# Reading a Decoration Protein's Surface, One Mutation at a Time

Trp17 is the landmark of this site: a broad aromatic side chain on a loop of the target, with Tyr13 and Arg117 also in the site. The target is a head decoration protein from Eubacteriales, possibly one domain of a longer chain. Proteins of this kind stud the outside of viral capsids.

The binder is a 77-residue helical miniprotein. Everything here, structures and outcomes alike, is computed by a prediction model; no assay has measured any of it. Each round tries one or two mutations on the current lead, the best design so far.

Target sequence: MSFIGAAQRGQAYAPGWFLANNGDCTRETRQIARAGAETGENGRKYVKTGTVYPANDETAEGVVYENVDVTTGDMPGSVVTKGEVYEDRLPVAITEAAKTALTGKGFTFKAAPAVTRPY

Starting binder sequence: SMYIVRKQAKRFFKRNGKFSENQRRIAIWAYEVINRLGDQGKFKKISEEKQEKVVKWVIADPFWSSDEILEILIKLQ

In silico complex, binder last:
């Protein structure tokens, strides 16, 4: 997965925005399902960064690293398979079942620090 | 263009010390956002020094949306 621009991927946040420890993680390519994907403004369908993969339940294997355009069908995408995650930054709250599954795979979860802006 | 963005990022890395691979990806993303917003006419020209300050803030905590980056660019212009 290259440094293709965020606009081309429909992504408004930096890579690894939900990860602690300066975005340190292990990533793997996985097949990302079109089913249930969100429709963006341009009519394209995306599985969004921060989505629990493959489902937000006991089958969880990771967290989607960057948006995956699945408009034409299932597509390969980058999935975080190990890392330290700011739980409260995830766009959809992770279930306890998913969190348990991911913890067994080398994830840790924590609360994000208070957000401050220098301006 | 990504060429300009990577050139900016390379100068940034040379001037500001060592960064992890993930921090480098964050910096490149931040410069890309700044360049895209500038190309769209969303803010006036801003110095390399001020751009560098914004990139450092995003590296320190990447929980910045592109809209939030635009807001600070407008305040710094």
């Amino acid at each position: 997965m290259s440094f293709i621009g965020a606009a081309q991927r429909g992504q408004a946040y930096a890579p690894g925005w939900f990860l602690a420890n300066n975005g340190d993680c292990t990533r793997e390519t996985r097949q990302i399902a079109r089913a249930g994907a969100e429709t963006g403004e341009n009519g394209r369908k995306y599985v969004k960064t921060g989505t629990v993969y493959p489902a937000n339940d006991e089958t969880a294997e990771g967290v989607v690293y960057e948006n995956v355009d699945v408009t034409t069908g299932d597509m390969p995408g980058s999935v975080v398979t190990k890392g330290e995650v700011y739980e409260d930054r995830l766009p959809v709250a992770i279930t306890e079942a998913a969190k348990t599954a991911l913890t067994g795979k080398g994830f840790t979860f924590k609360a994000a620090p208070a957000v401050t802006r220098p301006y | 263009s990504m060429y300009i963005v990577r050139k900016q990022a390379k100068r940034f890395f040379k001037r500001n010390g060592k960064f992890s691979e993930n921090q480098r990806r964050i910096a490149i993303w931040a410069y890309e956002v700044i360049n895209r917003l500038g190309d769209q006419g969303k803010f006036k020209k801003i110095s390399e020094e001020k751009q560098e300050k914004v990139v450092k803030w995003v590296i320190a905590d990447p929980f910045w949306s592109s809209d939030e980056i635009l807001e600070i660019l407008i305040k710094l212009q």

## 1. Gln23 and Phe63

What is your verdict on asparagine in place of Gln23 plus glutamine in place of Phe63: a help, a hindrance, or neither? Gln23, on the binder's helix 2, packs on target Asn22. Phe63, in the loop before helix 4, packs on target Tyr13, Trp17, Arg89 and Val115, and its backbone hydrogen-bonds to Arg117.

Result: A hindrance, by prediction, and the lead stands. Gln63 hydrogen-bonds to target Arg89 but no longer reaches Tyr13 or Trp17, while Asn23 hardly meets Asn22. Lost aromatic contact may be part of the cause, though the two mutations can't be separated.

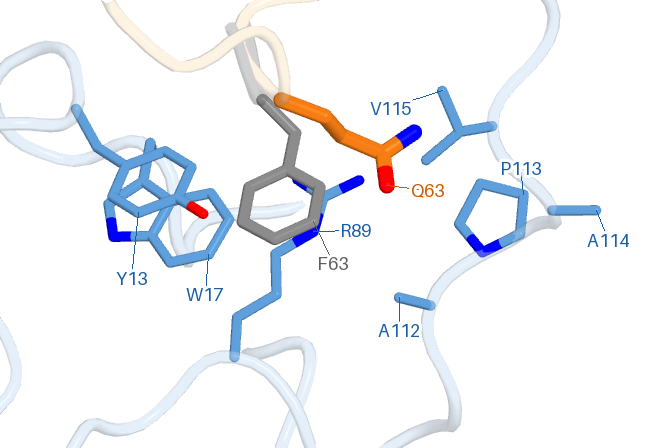
Glutamine in place of Phe63 (old side chain gray, new one orange), near target Trp17, Arg89 and Val115 (blue). Dashes in these pictures mark polar contacts in a single prediction; the text goes by what most predictions agree on, which may be fewer bonds.

## 2. Asn22 and Trp64

Is arginine in place of Asn22, together with isoleucine in place of Trp64, likely to strengthen binding? Asn22, on helix 2, packs on target Gly23 and hydrogen-bonds to its backbone. Trp64, in the loop, packs on target Arg117, Pro118 and Tyr119.

Result: No, the pair probably weakens it, so neither is kept. Arg22 still finds Gly23 and adds Asn22 of the target, but Ile64 keeps only Arg117. Giving up an aromatic surface beside Pro118 and Tyr119 is a plausible reason, unproven because the mutations came together.

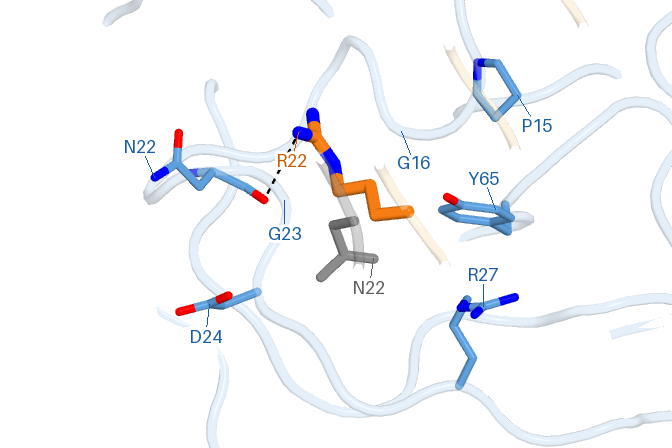
Arginine in place of Asn22, near target Asn22, Gly23 and Tyr65.

## 3. Phe63 to serine

How does serine in place of Phe63 alter the interaction between binder and target? The phenylalanine is the same one as before, packed among target Tyr13, Trp17, Arg89 and Val115.

Result: It is predicted to leave the interaction about as it was, and the lead keeps its phenylalanine. Ser63 still packs on target Trp17, and now its side chain as well as its backbone hydrogen-bonds to Arg117. That polar contact may offset the lost packing.

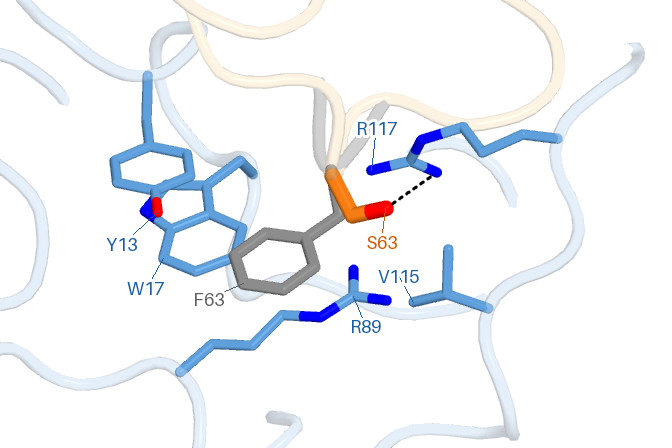
Serine in place of Phe63, near target Trp17 and Arg117.

## 4. Phe63 to tyrosine

Rate tyrosine in place of Phe63: positive, negative or null for affinity? This mutation keeps the aromatic ring that touches target Tyr13, Trp17, Arg89 and Val115, and adds a hydroxyl.

Result: Negative, most likely, and it is set aside. Yet Tyr63 holds every contact Phe63 had. The only listed loss is elsewhere, where binder Arg6 leaves target Phe3. The contacts don't really explain the drop.

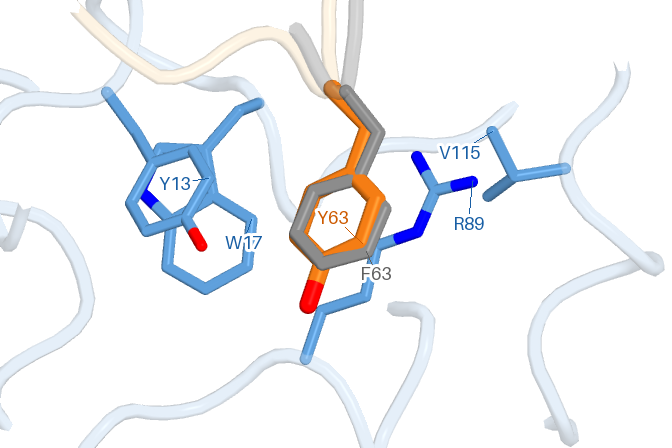
Tyrosine in place of Phe63, near target Tyr13, Trp17, Arg89 and Val115.

## 5. Glu71

What is the expected outcome of tyrosine in place of Glu71, relative to the current lead? Glu71 sits on helix 4 and hydrogen-bonds to target Tyr119.

Result: Likely comparable, so the lead is unchanged. Tyr71 packs on target Tyr119 instead of hydrogen-bonding to it, while binder Lys75 loses its own contact there. One kind of contact seems to have been traded for another.

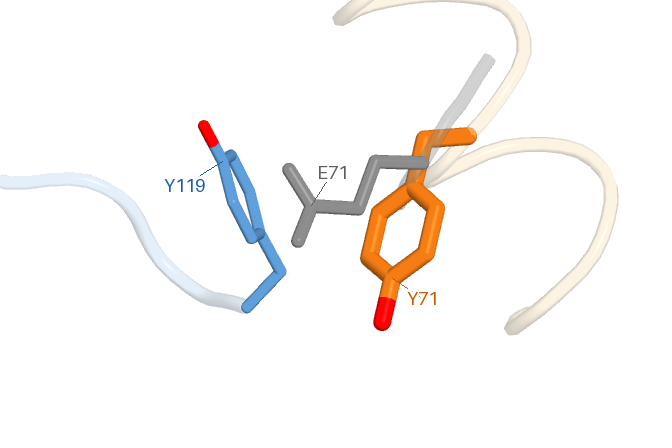
Tyrosine in place of Glu71, near target Tyr119.

## 6. Trp64 to tyrosine

Would tyrosine in place of Trp64 be a help, a hindrance, or neither? In the current lead, Trp64 packs on target Arg117, Pro118 and Tyr119.

Result: A help, the model predicts, and Tyr64 is carried forward into a new lead. The contact list does not say why: Tyr64 packs only on target Arg117. Elsewhere, binder Trp29 gains a hydrogen bond to the backbone of Gln11. A smaller ring that is still aromatic may simply suit this spot better.

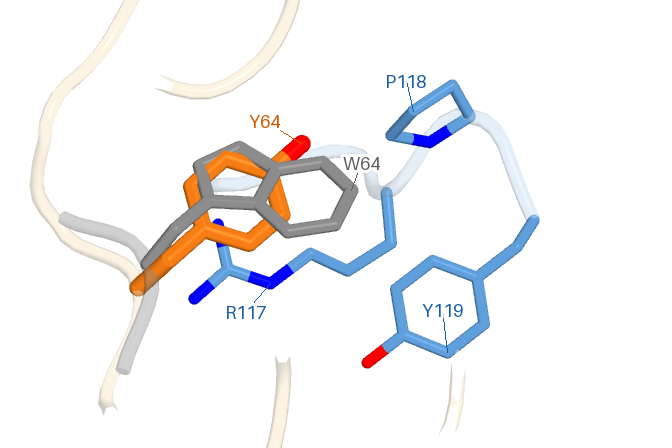
Tyrosine in place of Trp64, near target Arg117, Pro118 and Tyr119.

## 7. Trp29 and Phe63

Is alanine in place of Trp29, with methionine in place of Phe63, likely to strengthen binding? Trp29, on helix 2, packs on target Ala12, Tyr13, Ala14 and Pro15 and hydrogen-bonds to the backbone of Gln11. Phe63 still has its four packing partners.

Result: No, it is predicted to weaken binding greatly, and the lead stays put. The model no longer settles on a way for the two proteins to meet, so there are no new contacts to read. Removing the large Trp29 side chain is a likely contributor, but the pair hides each mutation's share.

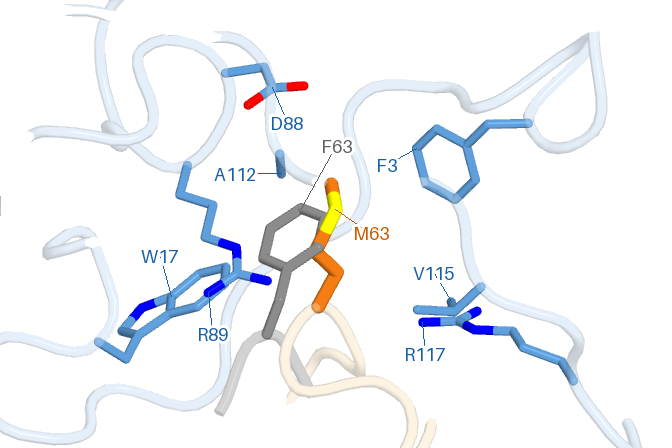
Methionine in place of Phe63, near target Trp17, Arg89, Val115 and Arg117.

## 8. Pro62 and Glu71

How do glycine in place of Pro62 and asparagine in place of Glu71 alter the interaction? Pro62, in the loop, packs on target Trp17. Glu71 now makes only slight contact with target Tyr119.

Result: The interaction is predicted to be severely diminished, and both mutations are dropped. Again no trustworthy arrangement emerges. Glycine has no side chain to offer Trp17, which may matter more than the change at the lightly engaged position 71, but this round cannot prove it.

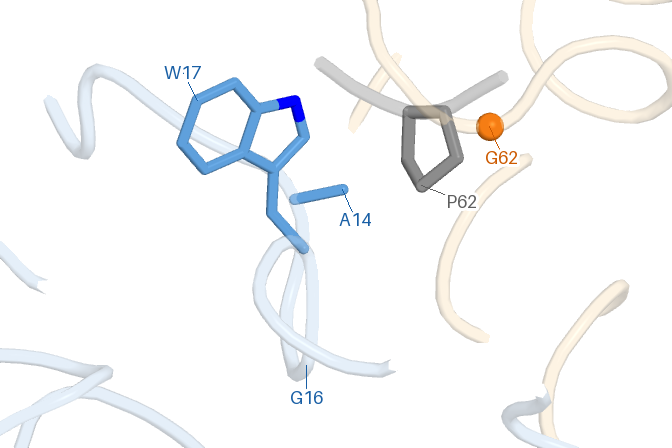
Glycine in place of Pro62, near target Trp17.

## 9. Gly38

Is alanine in place of Gly38 positive, negative or null for affinity? Gly38 lies on helix 2 and has no steady contact with the target.

Result: Negative, most likely, leaving the lead as it was. Ala38 doesn't touch the target either, and the one recorded loss is between binder Met2 and target Ile4. The contacts offer no clear explanation.

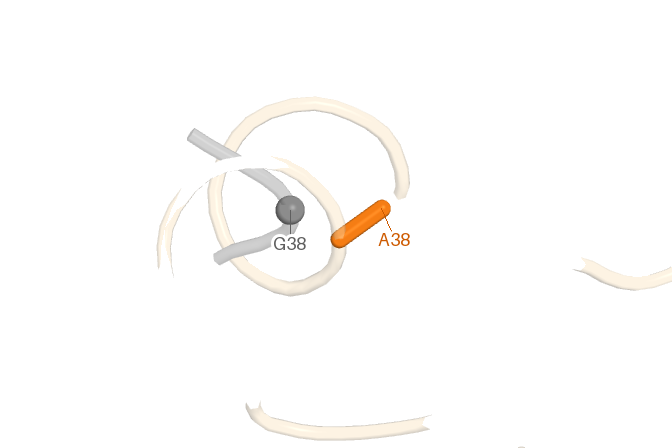
Alanine in place of Gly38, with no target residue close enough to draw.

## 10. Asn22 to histidine

How should histidine in place of Asn22 compare with the current lead? Asn22 packs on target Gly23, hydrogen-bonds to its backbone, and also hydrogen-bonds to target Tyr65.

Result: Likely comparable, so asparagine remains. His22 packs on target Gly16, Gly23 and Tyr65 and keeps a hydrogen bond to Tyr65. The binder also shifts, gaining contacts with Pro15 and Phe3 while losing others at Ile4 and Arg9. The gains and losses may roughly cancel.

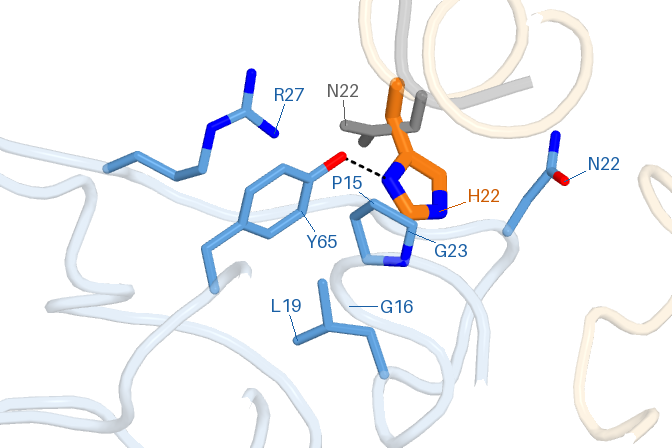
Histidine in place of Asn22, near target Gly16, Gly23 and Tyr65.

## 11. Arg36 and Phe63

What is the verdict on alanine in place of Arg36 combined with serine in place of Phe63? Arg36, on helix 2, hydrogen-bonds to the backbone of target Arg9. Phe63 packs on target Tyr13, Trp17, Arg89 and Val115.

Result: A help, by prediction, and both mutations join the lead. Ala36 packs on target Phe3, as does binder Glu32 after a shift in the pose. Ser63 packs on Trp17 and hydrogen-bonds to Arg117. A small nonpolar residue plausibly suits Phe3, but the credit belongs to the pair.

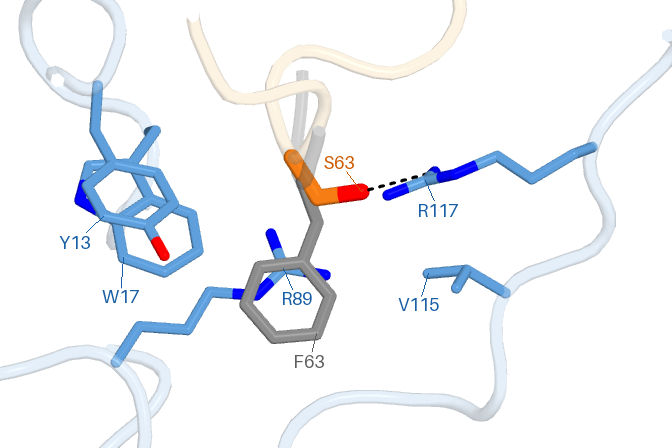
Serine in place of Phe63, near target Trp17 and Arg117.

## 12. Arg25 and Glu68

Are lysine in place of Arg25 and aspartate in place of Glu68 likely to strengthen binding? Arg25, on helix 2, packs on target Tyr65 and forms a salt bridge with Glu66. Glu68, on helix 4, forms one with target Arg117.

Result: No, they probably weaken it, and the lead keeps the original residues. Both salt bridges survive, so charge alone isn't the answer. Binder Asp61 loses its salt bridge with Arg117, and Ser63 leaves Trp17; those losses may contribute.

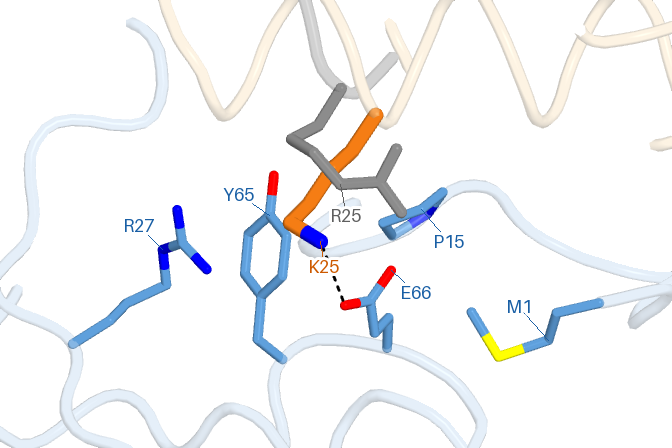
Lysine in place of Arg25, near target Arg27, Tyr65 and Glu66.

## 13. Asn22 to histidine, on the new lead

How does histidine in place of Asn22 alter the interaction now that Ala36 and Ser63 are present? Asn22 packs on target Gly23 and Tyr65 and hydrogen-bonds to Tyr65.

Result: The interaction is predicted to be enhanced, and His22 enters the lead. It keeps those contacts and adds packing on target Gly16. The larger aromatic ring may help, though its neutral showing earlier suggests that the benefit depends on the surrounding design.

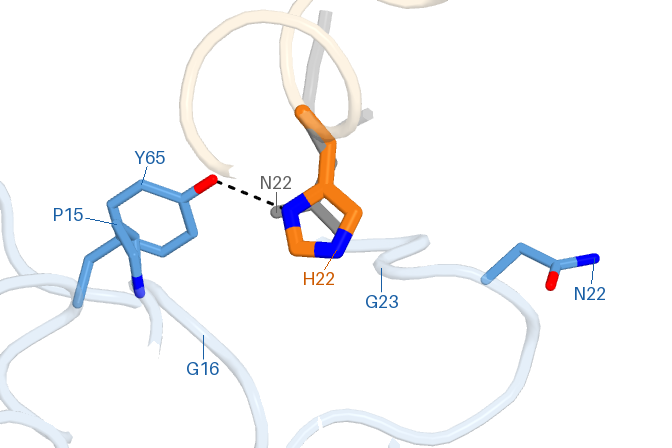
Histidine in place of Asn22, near target Gly16, Gly23 and Tyr65.

## 14. Tyr64 to aspartate

Rate aspartate in place of Tyr64: positive, negative or null? Tyr64 packs on target Arg117 and Tyr119.

Result: Strongly negative, most likely, and tyrosine stays. Asp64 forms a salt bridge with target Arg117 but loses Tyr119. The pose also shifts, and binder Glu32, Val33 and Ala36 all leave Phe3. The new charge pairing evidently doesn't make up for the lost packing in the model.

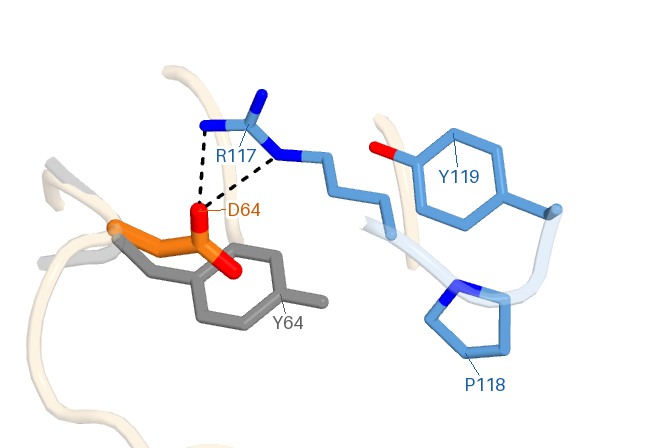
Aspartate in place of Tyr64, near target Arg117 and Tyr119.

## 15. Ser65

What is expected of valine in place of Ser65, relative to the current lead? Ser65, at the end of the loop, packs on target Gln11 and Tyr13 and hydrogen-bonds to Gln11.

Result: Likely impaired, so serine is retained. Val65 still packs on both target residues, but it cannot replace the side chain's hydrogen bond to Gln11. That loss is the likeliest reason.

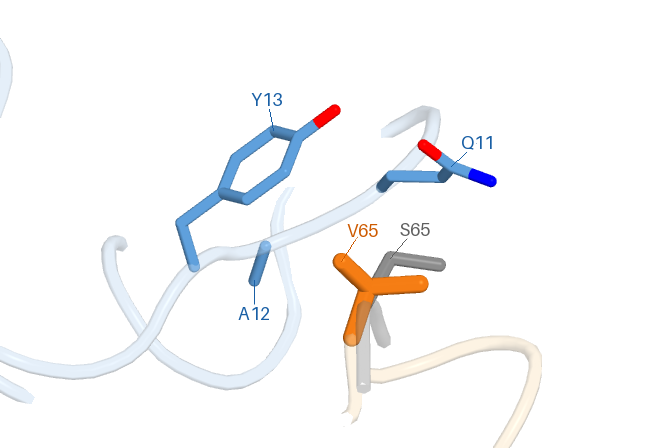
Valine in place of Ser65, near target Gln11 and Tyr13.

## 16. Val33 and Glu68

Would alanine in place of Val33 and lysine in place of Glu68 be a help, a hindrance, or neither? Val33, on helix 2, packs on target Phe3. Glu68 forms a salt bridge with target Arg117.

Result: A hindrance, and a large one by prediction; the lead is untouched. Ala33 has no steady contact, and Lys68 hardly meets Arg117. Placing positive charge near positive charge is an unfavorable swap, but the smaller residue at 33 may share the blame.

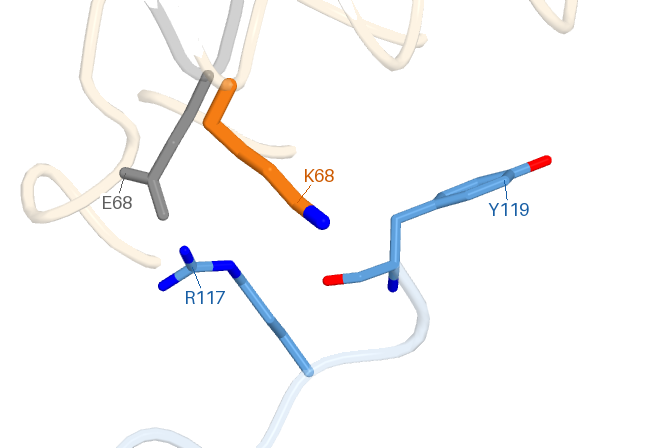
Lysine in place of Glu68, near target Arg117 and Tyr119.

## 17. Asp67

Is leucine in place of Asp67 likely to strengthen binding? Asp67, on helix 4, packs on target Gln11.

Result: No, it is probably neutral, and aspartate stays. Leu67 packs on target Gln11 just as Asp67 did, which fits the flat outcome.

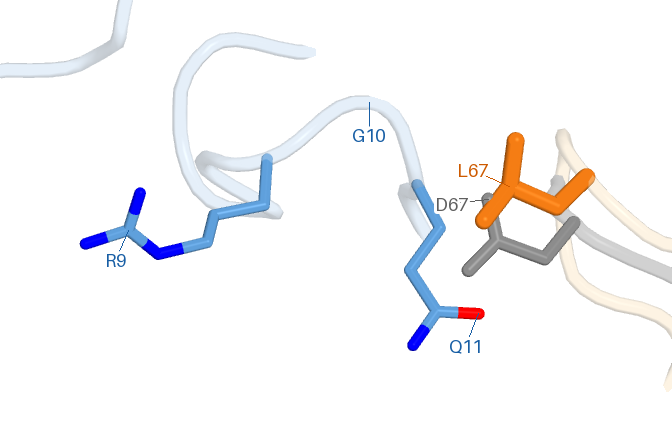
Leucine in place of Asp67, near target Gln11.

## The final design

The best design is the lead from round 13. It differs from the start by His22, Ala36, Ser63 and Tyr64, and its binding is predicted to be far better.

Final binder sequence: SMYIVRKQAKRFFKRNGKFSEHQRRIAIWAYEVINALGDQGKFKKISEEKQEKVVKWVIADPSYSSDEILEILIKLQ

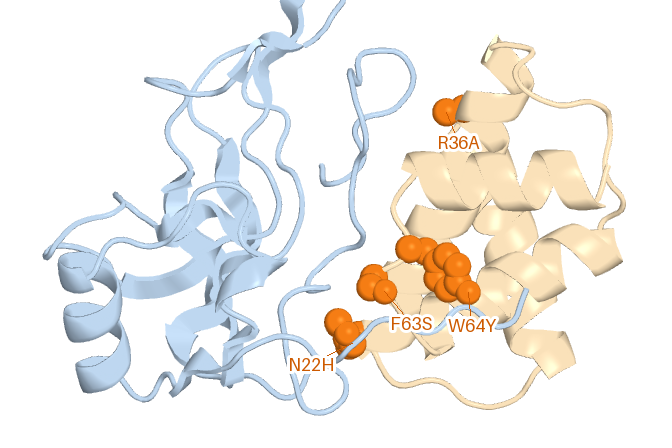
The whole final complex, with the target pale blue, the binder pale orange, and the side chains that differ from the start shown as orange spheres.

## What this target wants from a binder

The predictions favor a loop that meets target Trp17 and Arg117 with modest, well-chosen side chains. At position 63, serine does well: neutral alone, and part of an improving pair later. Tyrosine does worse there, as do glutamine and methionine in mixed rounds. At 64, an aromatic residue is favored, tyrosine over tryptophan; aspartate does badly despite pairing with Arg117. Serine is preferred at 65, where it can hydrogen-bond to Gln11.

On helix 2, histidine at 22 suits the patch of Gly16, Gly23 and Tyr65, at least in the later design. Small or nonpolar residues at 33 and 36 pack on Phe3, though neither was tested alone. Trp29 covers the stretch from Ala12 to Pro15 and looks worth keeping, as does Pro62 against Trp17; both were changed only in pairs.

Around Arg117, the predictions favor acidic partners such as Glu68 and Asp61, and caution against added positive charge. Glu21 and Arg25 likewise pair with target Arg27 and Glu66. Positions 67 and 71 look more tolerant, while Gly38 is best left alone for reasons the contacts don't reveal.